# Side-chain replacements in a minibinder against a peptidase M15C domain-containing protein

The binder covered a largely loop-built surface, bordered by short stretches of helix and strand, on a peptidase M15C domain-containing protein from Actinomycetes. All structures and binding effects described here were predicted by computation, and none is an experimental finding.

Target sequence: MPPPPSVATVTAAELGTTWRPDCPLGPERLRRVDLNHLGFDGRTHRGAVVVHEELVPQVIEIFEHLYRMGYPIAKMRTVDAYPGADDELSMRDNNTSAFNCRGIPGSKSWSYHAYGRAIDLNPLVNPYIGRSGVVEPANAGPYADRNRIDPGMLHAGDPAVLAFTDRGWEWGGGWRTPKDYQHFEQP

Starting binder sequence: MTEEDREQLANRRMYMRYNYSVVAKRLSKKLRKAGASRREIRRAVRKLKRQYRRNLRAMRRAFRESLQ

The two are predicted to dock like this:
Amino acid sequence: MPPPPSVATVTAAELGTTWRPDCPLGPERLRRVDLNHLGFDGRTHRGAVVVHEELVPQVIEIFEHLYRMGYPIAKMRTVDAYPGADDELSMRDNNTSAFNCRGIPGSKSWSYHAYGRAIDLNPLVNPYIGRSGVVEPANAGPYADRNRIDPGMLHAGDPAVLAFTDRGWEWGGGWRTPKDYQHFEQP
Amino acid sequence: MTEEDREQLANRRMYMRYNYSVVAKRLSKKLRKAGASRREIRRAVRKLKRQYRRNLRAMRRAFRESLQ
């Protein structure tokens, strides 16, 4: 039987390059949550996200629901596993992730990921599509076509999307522009 | 195969069916609003249904292998 969810405190050292002293949130406000997920290979995997301590119960409920439902997640590694906690490298690898201390490109504001209040789910198959039509990550071009049902692709009305939105999270795939199909946030 | 295994398989099948039905409905509606003919809509939905059937076969195979 797969192990139950587990929760741990995190240090600055454990957060690695995902955290800097000038980040809006200190490590003491964050928690590592280890969770089961179905892989694209049909097997159970253990992954982890780092989130705001306030969101731990909701995150556990959401991911346990996704697991029981059979929604597949390619991989789920904390972003420090990628050189420089690089968001593009994480997205290219279809890595489901949460905490990463980064700003919003072209803005003075921090991303909700820097507050531990956002999750990117299967980002390769659920790309960001900007107003100009730019697709991110760089290798996600084929997935801009949302009339496909490849594993992990999210659509309006999908039970996987409802797992988040029924609990008050906002889905970026429902925005007019940009479309951010991977993105869920709980401000 | 255990009762838990049967439940997992049923859940995966159910999720895939819901996902396919949601996308097929939206595709049909979008194409109709864009002026597509009945024939064009049927062709597009048939292509999607073929993907759904392939996905189901792949899922069942992976599930069986995971029990080994």

The 68-residue binder contacted the target through two helices. Each variant was made from, and compared with, the best design up to that point, termed the reference.

## 1. V22L and L27I

In the binder's first helix, Val22 lay against target Gly157 and Leu27 against target Asn147. Against the starting design, V22L with L27I was predicted to win on binding, and the variant became the reference. Leu22 additionally reached target Asp158, Ile27 stayed on Asn147, and binder Arg26 gained a hydrogen bond to the backbone of target Arg146. The longer leucine may have covered the loop more fully, although neither replacement was tested alone.

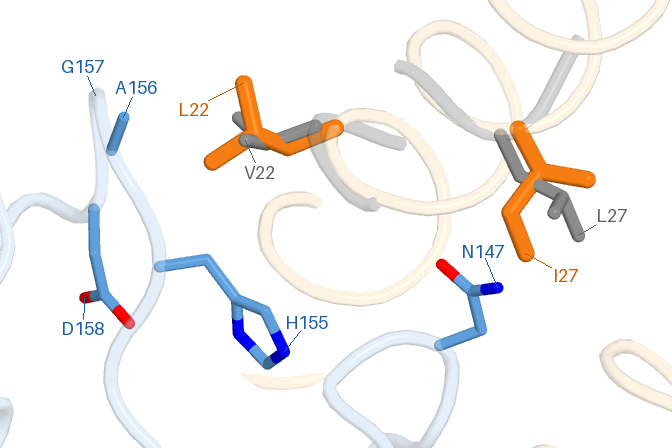
V22L and L27I beside target Asn147, Gly157 and Asp158, with old side chains in gray, new ones in orange and target residues in blue. Throughout, dashed lines are the polar contacts of just the one model drawn; the text counts only contacts that most of the models share.

## 2. R12M and N55D

Binder Arg12 rested on target Leu38 and hydrogen-bonded to the Gly42 backbone, while Asn55, in the second helix, bonded to the backbone of target Ile149. The pair R12M and N55D was computed to be strongly affinity-reducing. Both bonds disappeared: Met12 moved onto target Phe40 and Pro72, and Asp55 sat against Pro151, near Asp150. The lost hydrogen-bond donors and repulsion between the two aspartates were plausible causes.

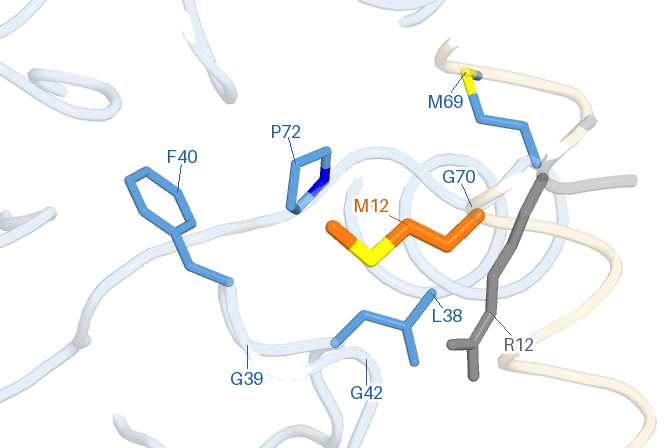
R12M with target Leu38, Phe40, Gly42 and Pro72.

## 3. Y15W and Y18V

Tyr15, in the binder's first helix, nestled against target Met69, Tyr71, Asp158 and Pro159 and hydrogen-bonded to Asp158. Binder Tyr18 also leaned on Pro159. With Y15W and Y18V, predicted affinity decreased sharply. Val18 still touched Pro159, and Trp15 kept the nonpolar contacts but lost Asp158 entirely. A ring without the tyrosine hydroxyl may have been insufficient, though the smaller Val18 could also have contributed.

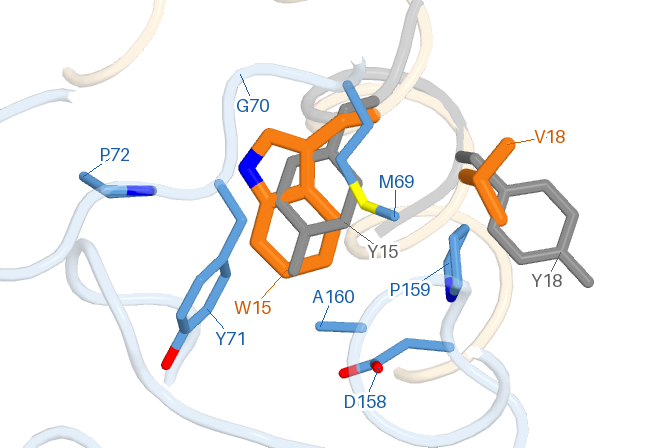
Y15W and Y18V with target Met69, Tyr71, Asp158 and Pro159.

## 4. E4P and S66K

Near the binder's two ends, Glu4 grazed target Met1, and Ser66 grazed target Gly42 and Arg43. With E4P and S66K made, the binder was expected to bind worse. Pro4 had no stable contact, Lys66 lay against Arg43, and binder Arg12 lost its bond to Gly42. Proline may have disturbed the start of the helix, or lysine may have been unfavorable beside another positive charge.

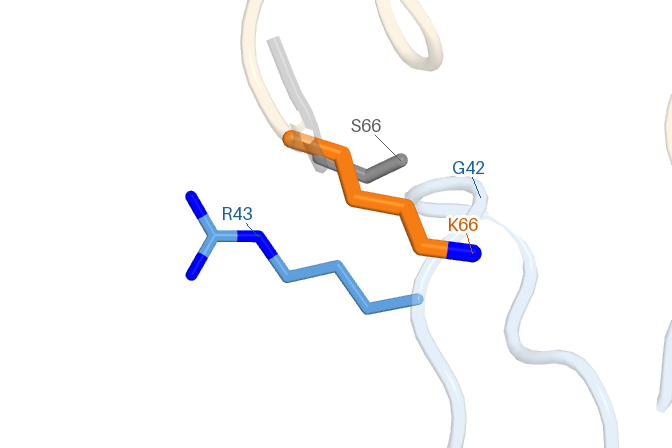
S66K next to target Gly42 and Arg43.

## 5. Q8Y and Q51R

Binder Gln8 only brushed target Tyr67, whereas Gln51, in the second helix, packed against target Ile149 and hydrogen-bonded to its backbone and to Asp150. Against the reference, Q8Y with Q51R lost heavily on predicted binding. The variant could not be placed reliably on the target. Arginine may have been too long to reproduce the glutamine's bonds, but Tyr8 could not be excluded as a cause.

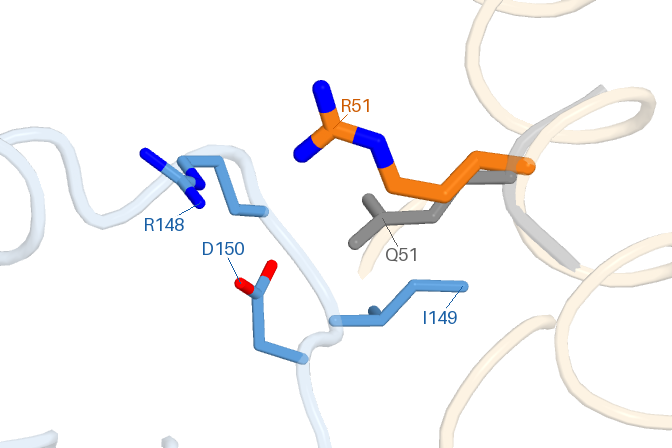
Q51R, overlaid on the reference pose, with target Arg148, Ile149 and Asp150.

## 6. Y15S and E65R

Binder Tyr15 bridged target Met69 and Tyr71 to Asp158 and Pro159, and Glu65 lightly touched target Arg43. Modelling classed Y15S with E65R as severely affinity-reducing. No dependable binding arrangement emerged. Serine was probably too short to replace the ring, and Arg65 may have repelled Arg43.

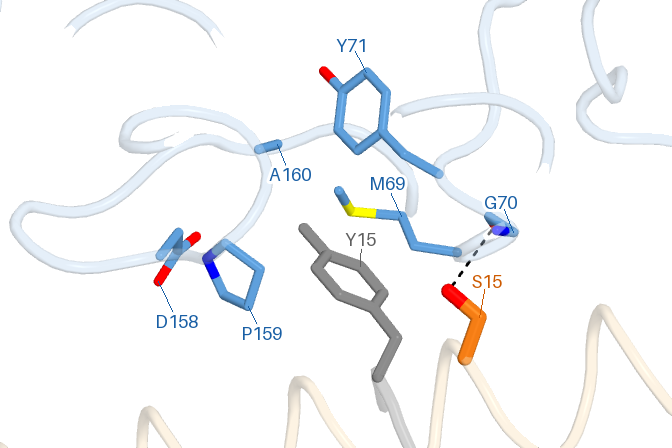
Y15S with target Met69, Tyr71, Asp158 and Pro159.

## 7. Y15R and V23N

This variant altered binder Tyr15, the partner of target Asp158, and Val23, which sat against target Asn147, Ile149 and His155. With Y15R and V23N, computed affinity fell steeply. The binder's position became uncertain. Arginine could in principle have paired with Asp158, but both replacements put polar groups where nonpolar packing had probably been useful.

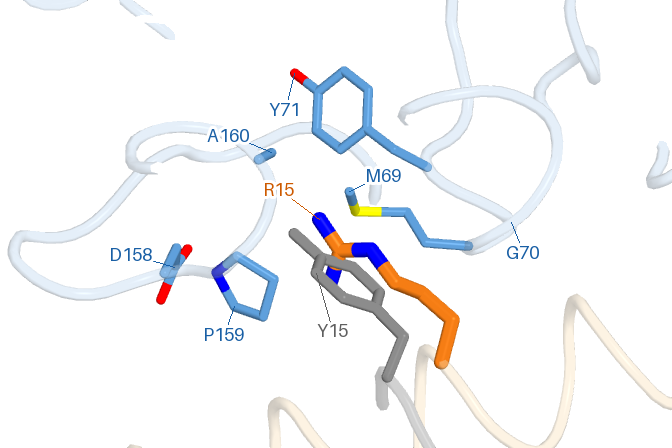
Y15R among target Met69, Tyr71, Asp158 and Pro159.

## 8. N19V and R26Q

In the binder's first helix, Asn19 hydrogen-bonded to target Asp158, and Arg26 to the backbone of target Arg146. Once N19V and R26Q were made, the binder was predicted to bind better, and this variant became the reference. Val19 merely skimmed target Ile149, His155 and Asp158, Gln26 bonded to the backbone of target Ala156, and binder Ser66 settled against target Arg43. The contacts did not clearly explain the gain. Valine may have been easier to bury than a polar amide.

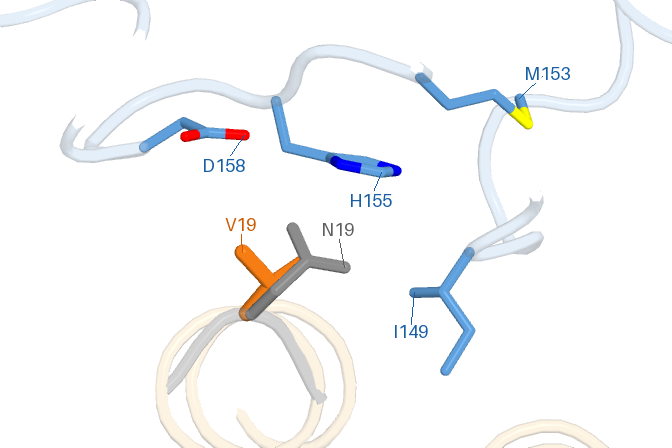
N19V with target Ile149, Met153, His155 and Asp158.

## 9. L22F and E65F

Binder Leu22 rested on target Gly157, and the backbone of binder Glu65 hydrogen-bonded to target Arg43. Relative to the reference, L22F with E65F was a predicted loss on binding. Phe22 spread over target His155, Ala156 and Gly157, and Phe65 lay on Arg43. However, the bond to Arg43 was lost, as were binder Gln26's bond to Ala156 and Ser66's contact with Arg43. The bulky rings may have displaced their neighbors.

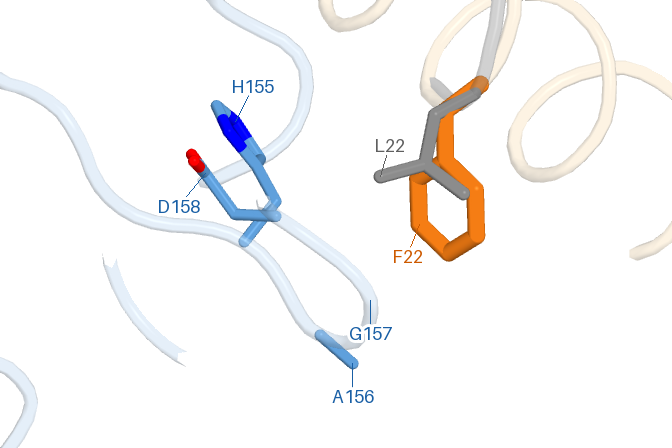
L22F alongside target His155, Ala156 and Gly157.

## 10. Y15K and Y18E

Binder Tyr15 and Tyr18 both lay against target Pro159, with Tyr15 also reaching Met69, Tyr71 and Asp158. The computed effect of Y15K with Y18E was a large reduction in affinity. No trustworthy complex was obtained. Flexible, charged side chains were presumably poor substitutes for two rings covering proline and methionine.

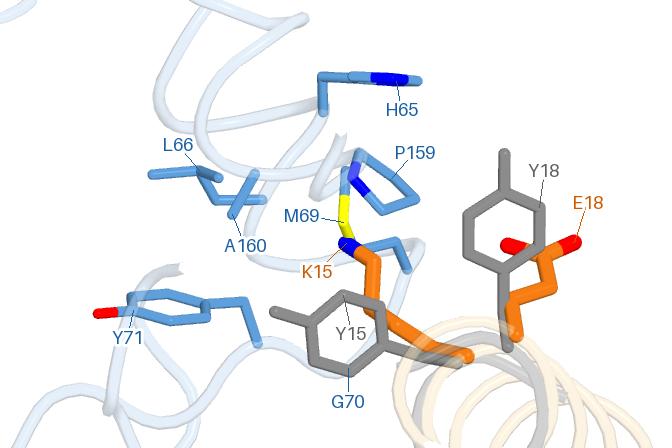
Y15K and Y18E, superimposed on the reference pose, with target Met69, Tyr71 and Pro159.

## 11. Q8N and L22V

Binder Gln8 made marginal contact with target Tyr67, and Leu22 covered target Gly157. The predicted affinity of the Q8N and L22V variant decreased. Asn8 met target Leu38 and bonded to Thr44, and binder Asp5 formed a salt bridge with target Arg43. Meanwhile, Val22 scarcely reached the target, and binder Arg12 and Tyr15 lost their bonds to target Gly42 and Asp158. The helix appeared to have shifted, trading central contacts for peripheral ones.

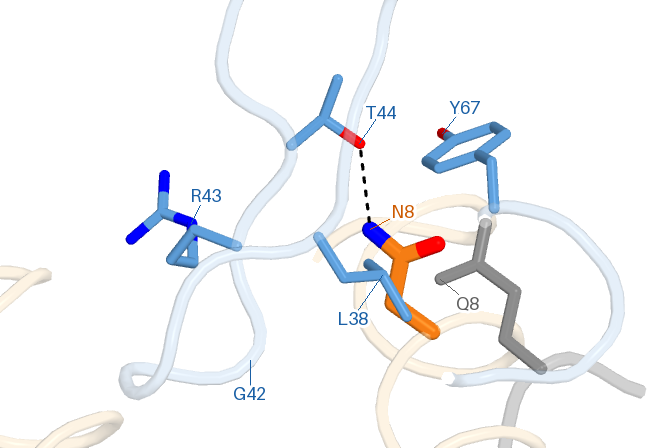
Q8N with target Leu38, Thr44 and Tyr67.

## 12. V19M and Q51I

Binder Val19 sat loosely by target Ile149, His155 and Asp158, while Gln51 bonded to the Ile149 backbone and Asp150. With V19M and Q51I in place, the binder was expected to bind far worse. Met19 pressed against His155 and Asp158, and Ile51 touched Ile149 but could form neither bond. Binder Tyr15 lost packing against target Asp158 and Pro159, and Arg12 lost its bond to target Gly42. Crowding by methionine, the missing amide, or both could have been responsible.

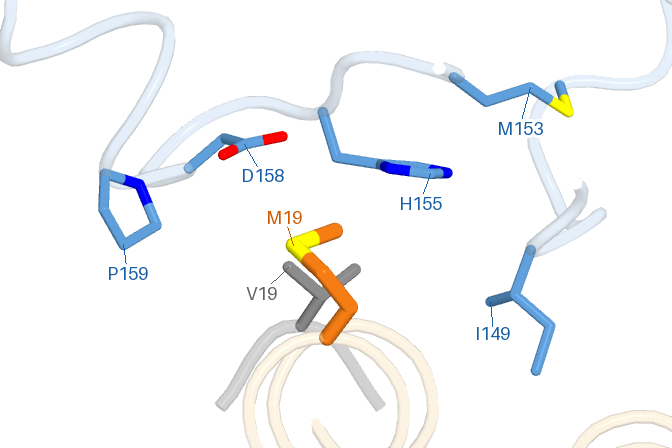
V19M with target Ile149, His155, Asp158 and Pro159.

## 13. Q26E and A62R

Binder Gln26 bonded to the backbone of target Ala156, and Ala62, in the second helix, barely reached target Asp41 and Gly42. Against the reference, Q26E with A62R roughly tied on predicted binding and was not retained. Glu26 had no persistent contact, while Arg62 lay on Asp41 and bonded to the backbone of target Phe40. The loss and gain may have cancelled, or both may have mattered little.

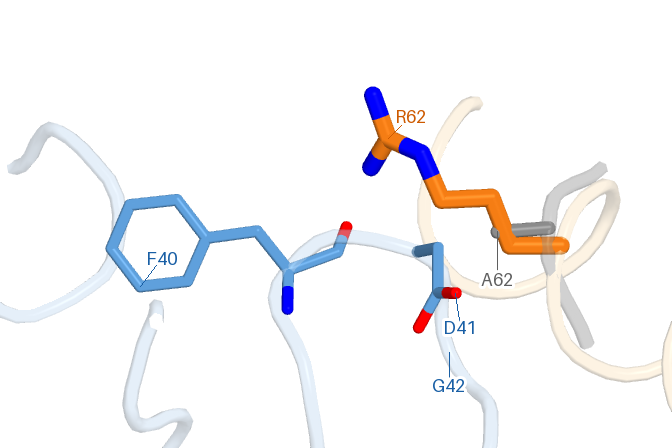
A62R with target Phe40, Asp41 and Gly42.

## 14. I27V and K33R

Binder Ile27 touched target Asn147, whereas Lys33 had no lasting target contact. I27V with K33R was computed to be approximately affinity-neutral, and the reference stood. Val27 still met Asn147, and Arg33 remained uninvolved, suggesting that both positions tolerated conservative changes.

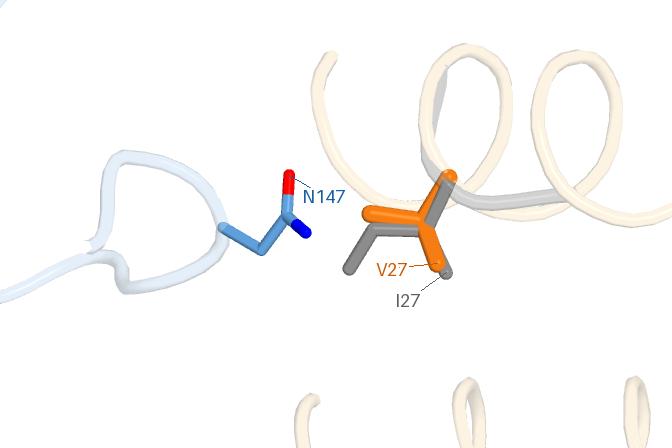
I27V beside target Asn147.

## 15. Y15S and L48Y

Binder Tyr15 occupied the patch around target Met69 and Pro159, and Leu48, in the second helix, abutted target Ile149. With Y15S and L48Y, modelled affinity dropped greatly. The binding mode could not be established. Serine at position 15 had now accompanied this result with two different partners, implicating the missing ring, although Tyr48 might also have crowded Ile149.

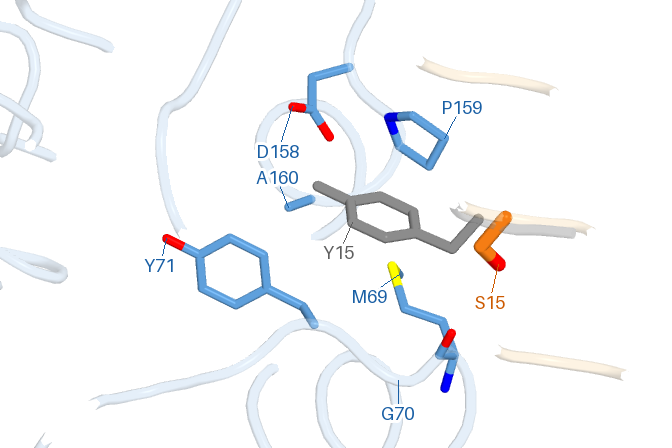
Y15S, laid onto the reference pose, with target Met69, Tyr71, Asp158 and Pro159.

## 16. R12K and Y15T

Binder Arg12 and Tyr15, one helical turn apart, bonded to the target's Gly42 backbone and Asp158, respectively. After R12K and Y15T, the binder was predicted to bind much more weakly. It adopted no convincing position. Threonine kept a hydroxyl but probably lacked tyrosine's reach, and lysine preserved the charge without arginine's broad hydrogen-bonding group.

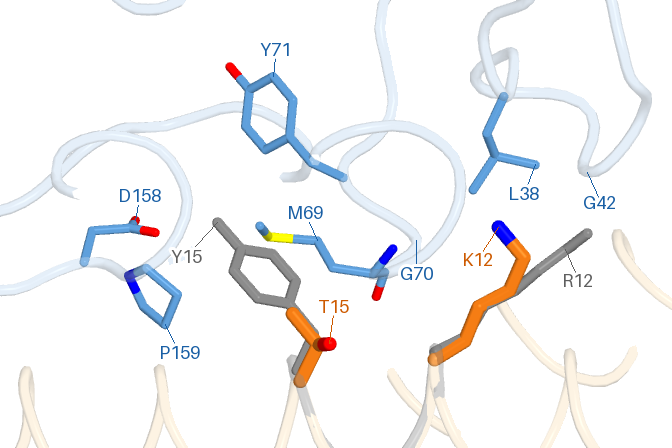
R12K and Y15T, overlaid on the reference pose, with target Leu38, Gly42, Met69 and Asp158.

## Final design and the target's preferences

Variant 8 was the best overall, carrying N19V, V22L, R26Q and L27I. It was predicted to bind better than the starting design, with a confidently modelled interface.

Final binder sequence: MTEEDREQLANRRMYMRYVYSLVAKQISKKLRKAGASRREIRRAVRKLKRQYRRNLRAMRRAFRESLQ

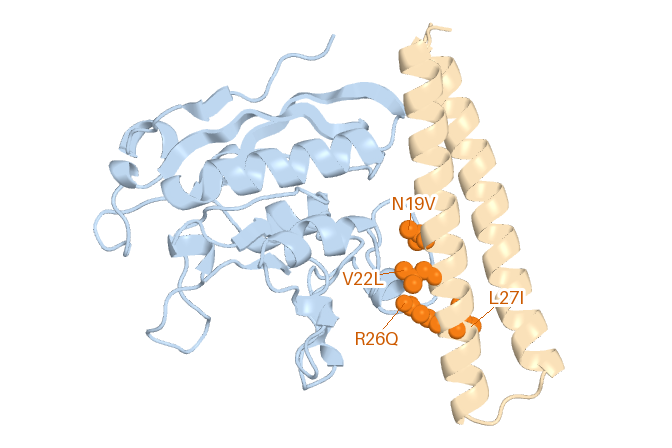
The final complex, with the target in pale blue, the binder in pale orange and side chains differing from the start as orange spheres.

Because replacements came in pairs, preferences at individual positions remained inferences. The predictions most consistently favored tyrosine at binder position 15, with its ring against target Met69, Tyr71 and Pro159 and a hydrogen bond to Asp158. Every variant that replaced it fared far worse. They also favored keeping Tyr18 over target Pro159, and Arg12 at target Leu38 and Gly42.

Around target Ile149, the predictions favored nonpolar packing from binder Tyr20, Val23 and Leu48, together with neutral amides at binder positions 51 and 55 to bond with its backbone. Modest aliphatic side chains suited the rest of the first helix: valine at 19, leucine at 22, and isoleucine or valine at 27.

The changes to avoid, according to these predictions, were loss of those rings or hydrogen-bond donors, an acid near target Asp150, and possibly extra bulk at binder positions 19 and 22 or positive charge beside target Arg43. New peripheral contacts did not compensate when the central ones were lost.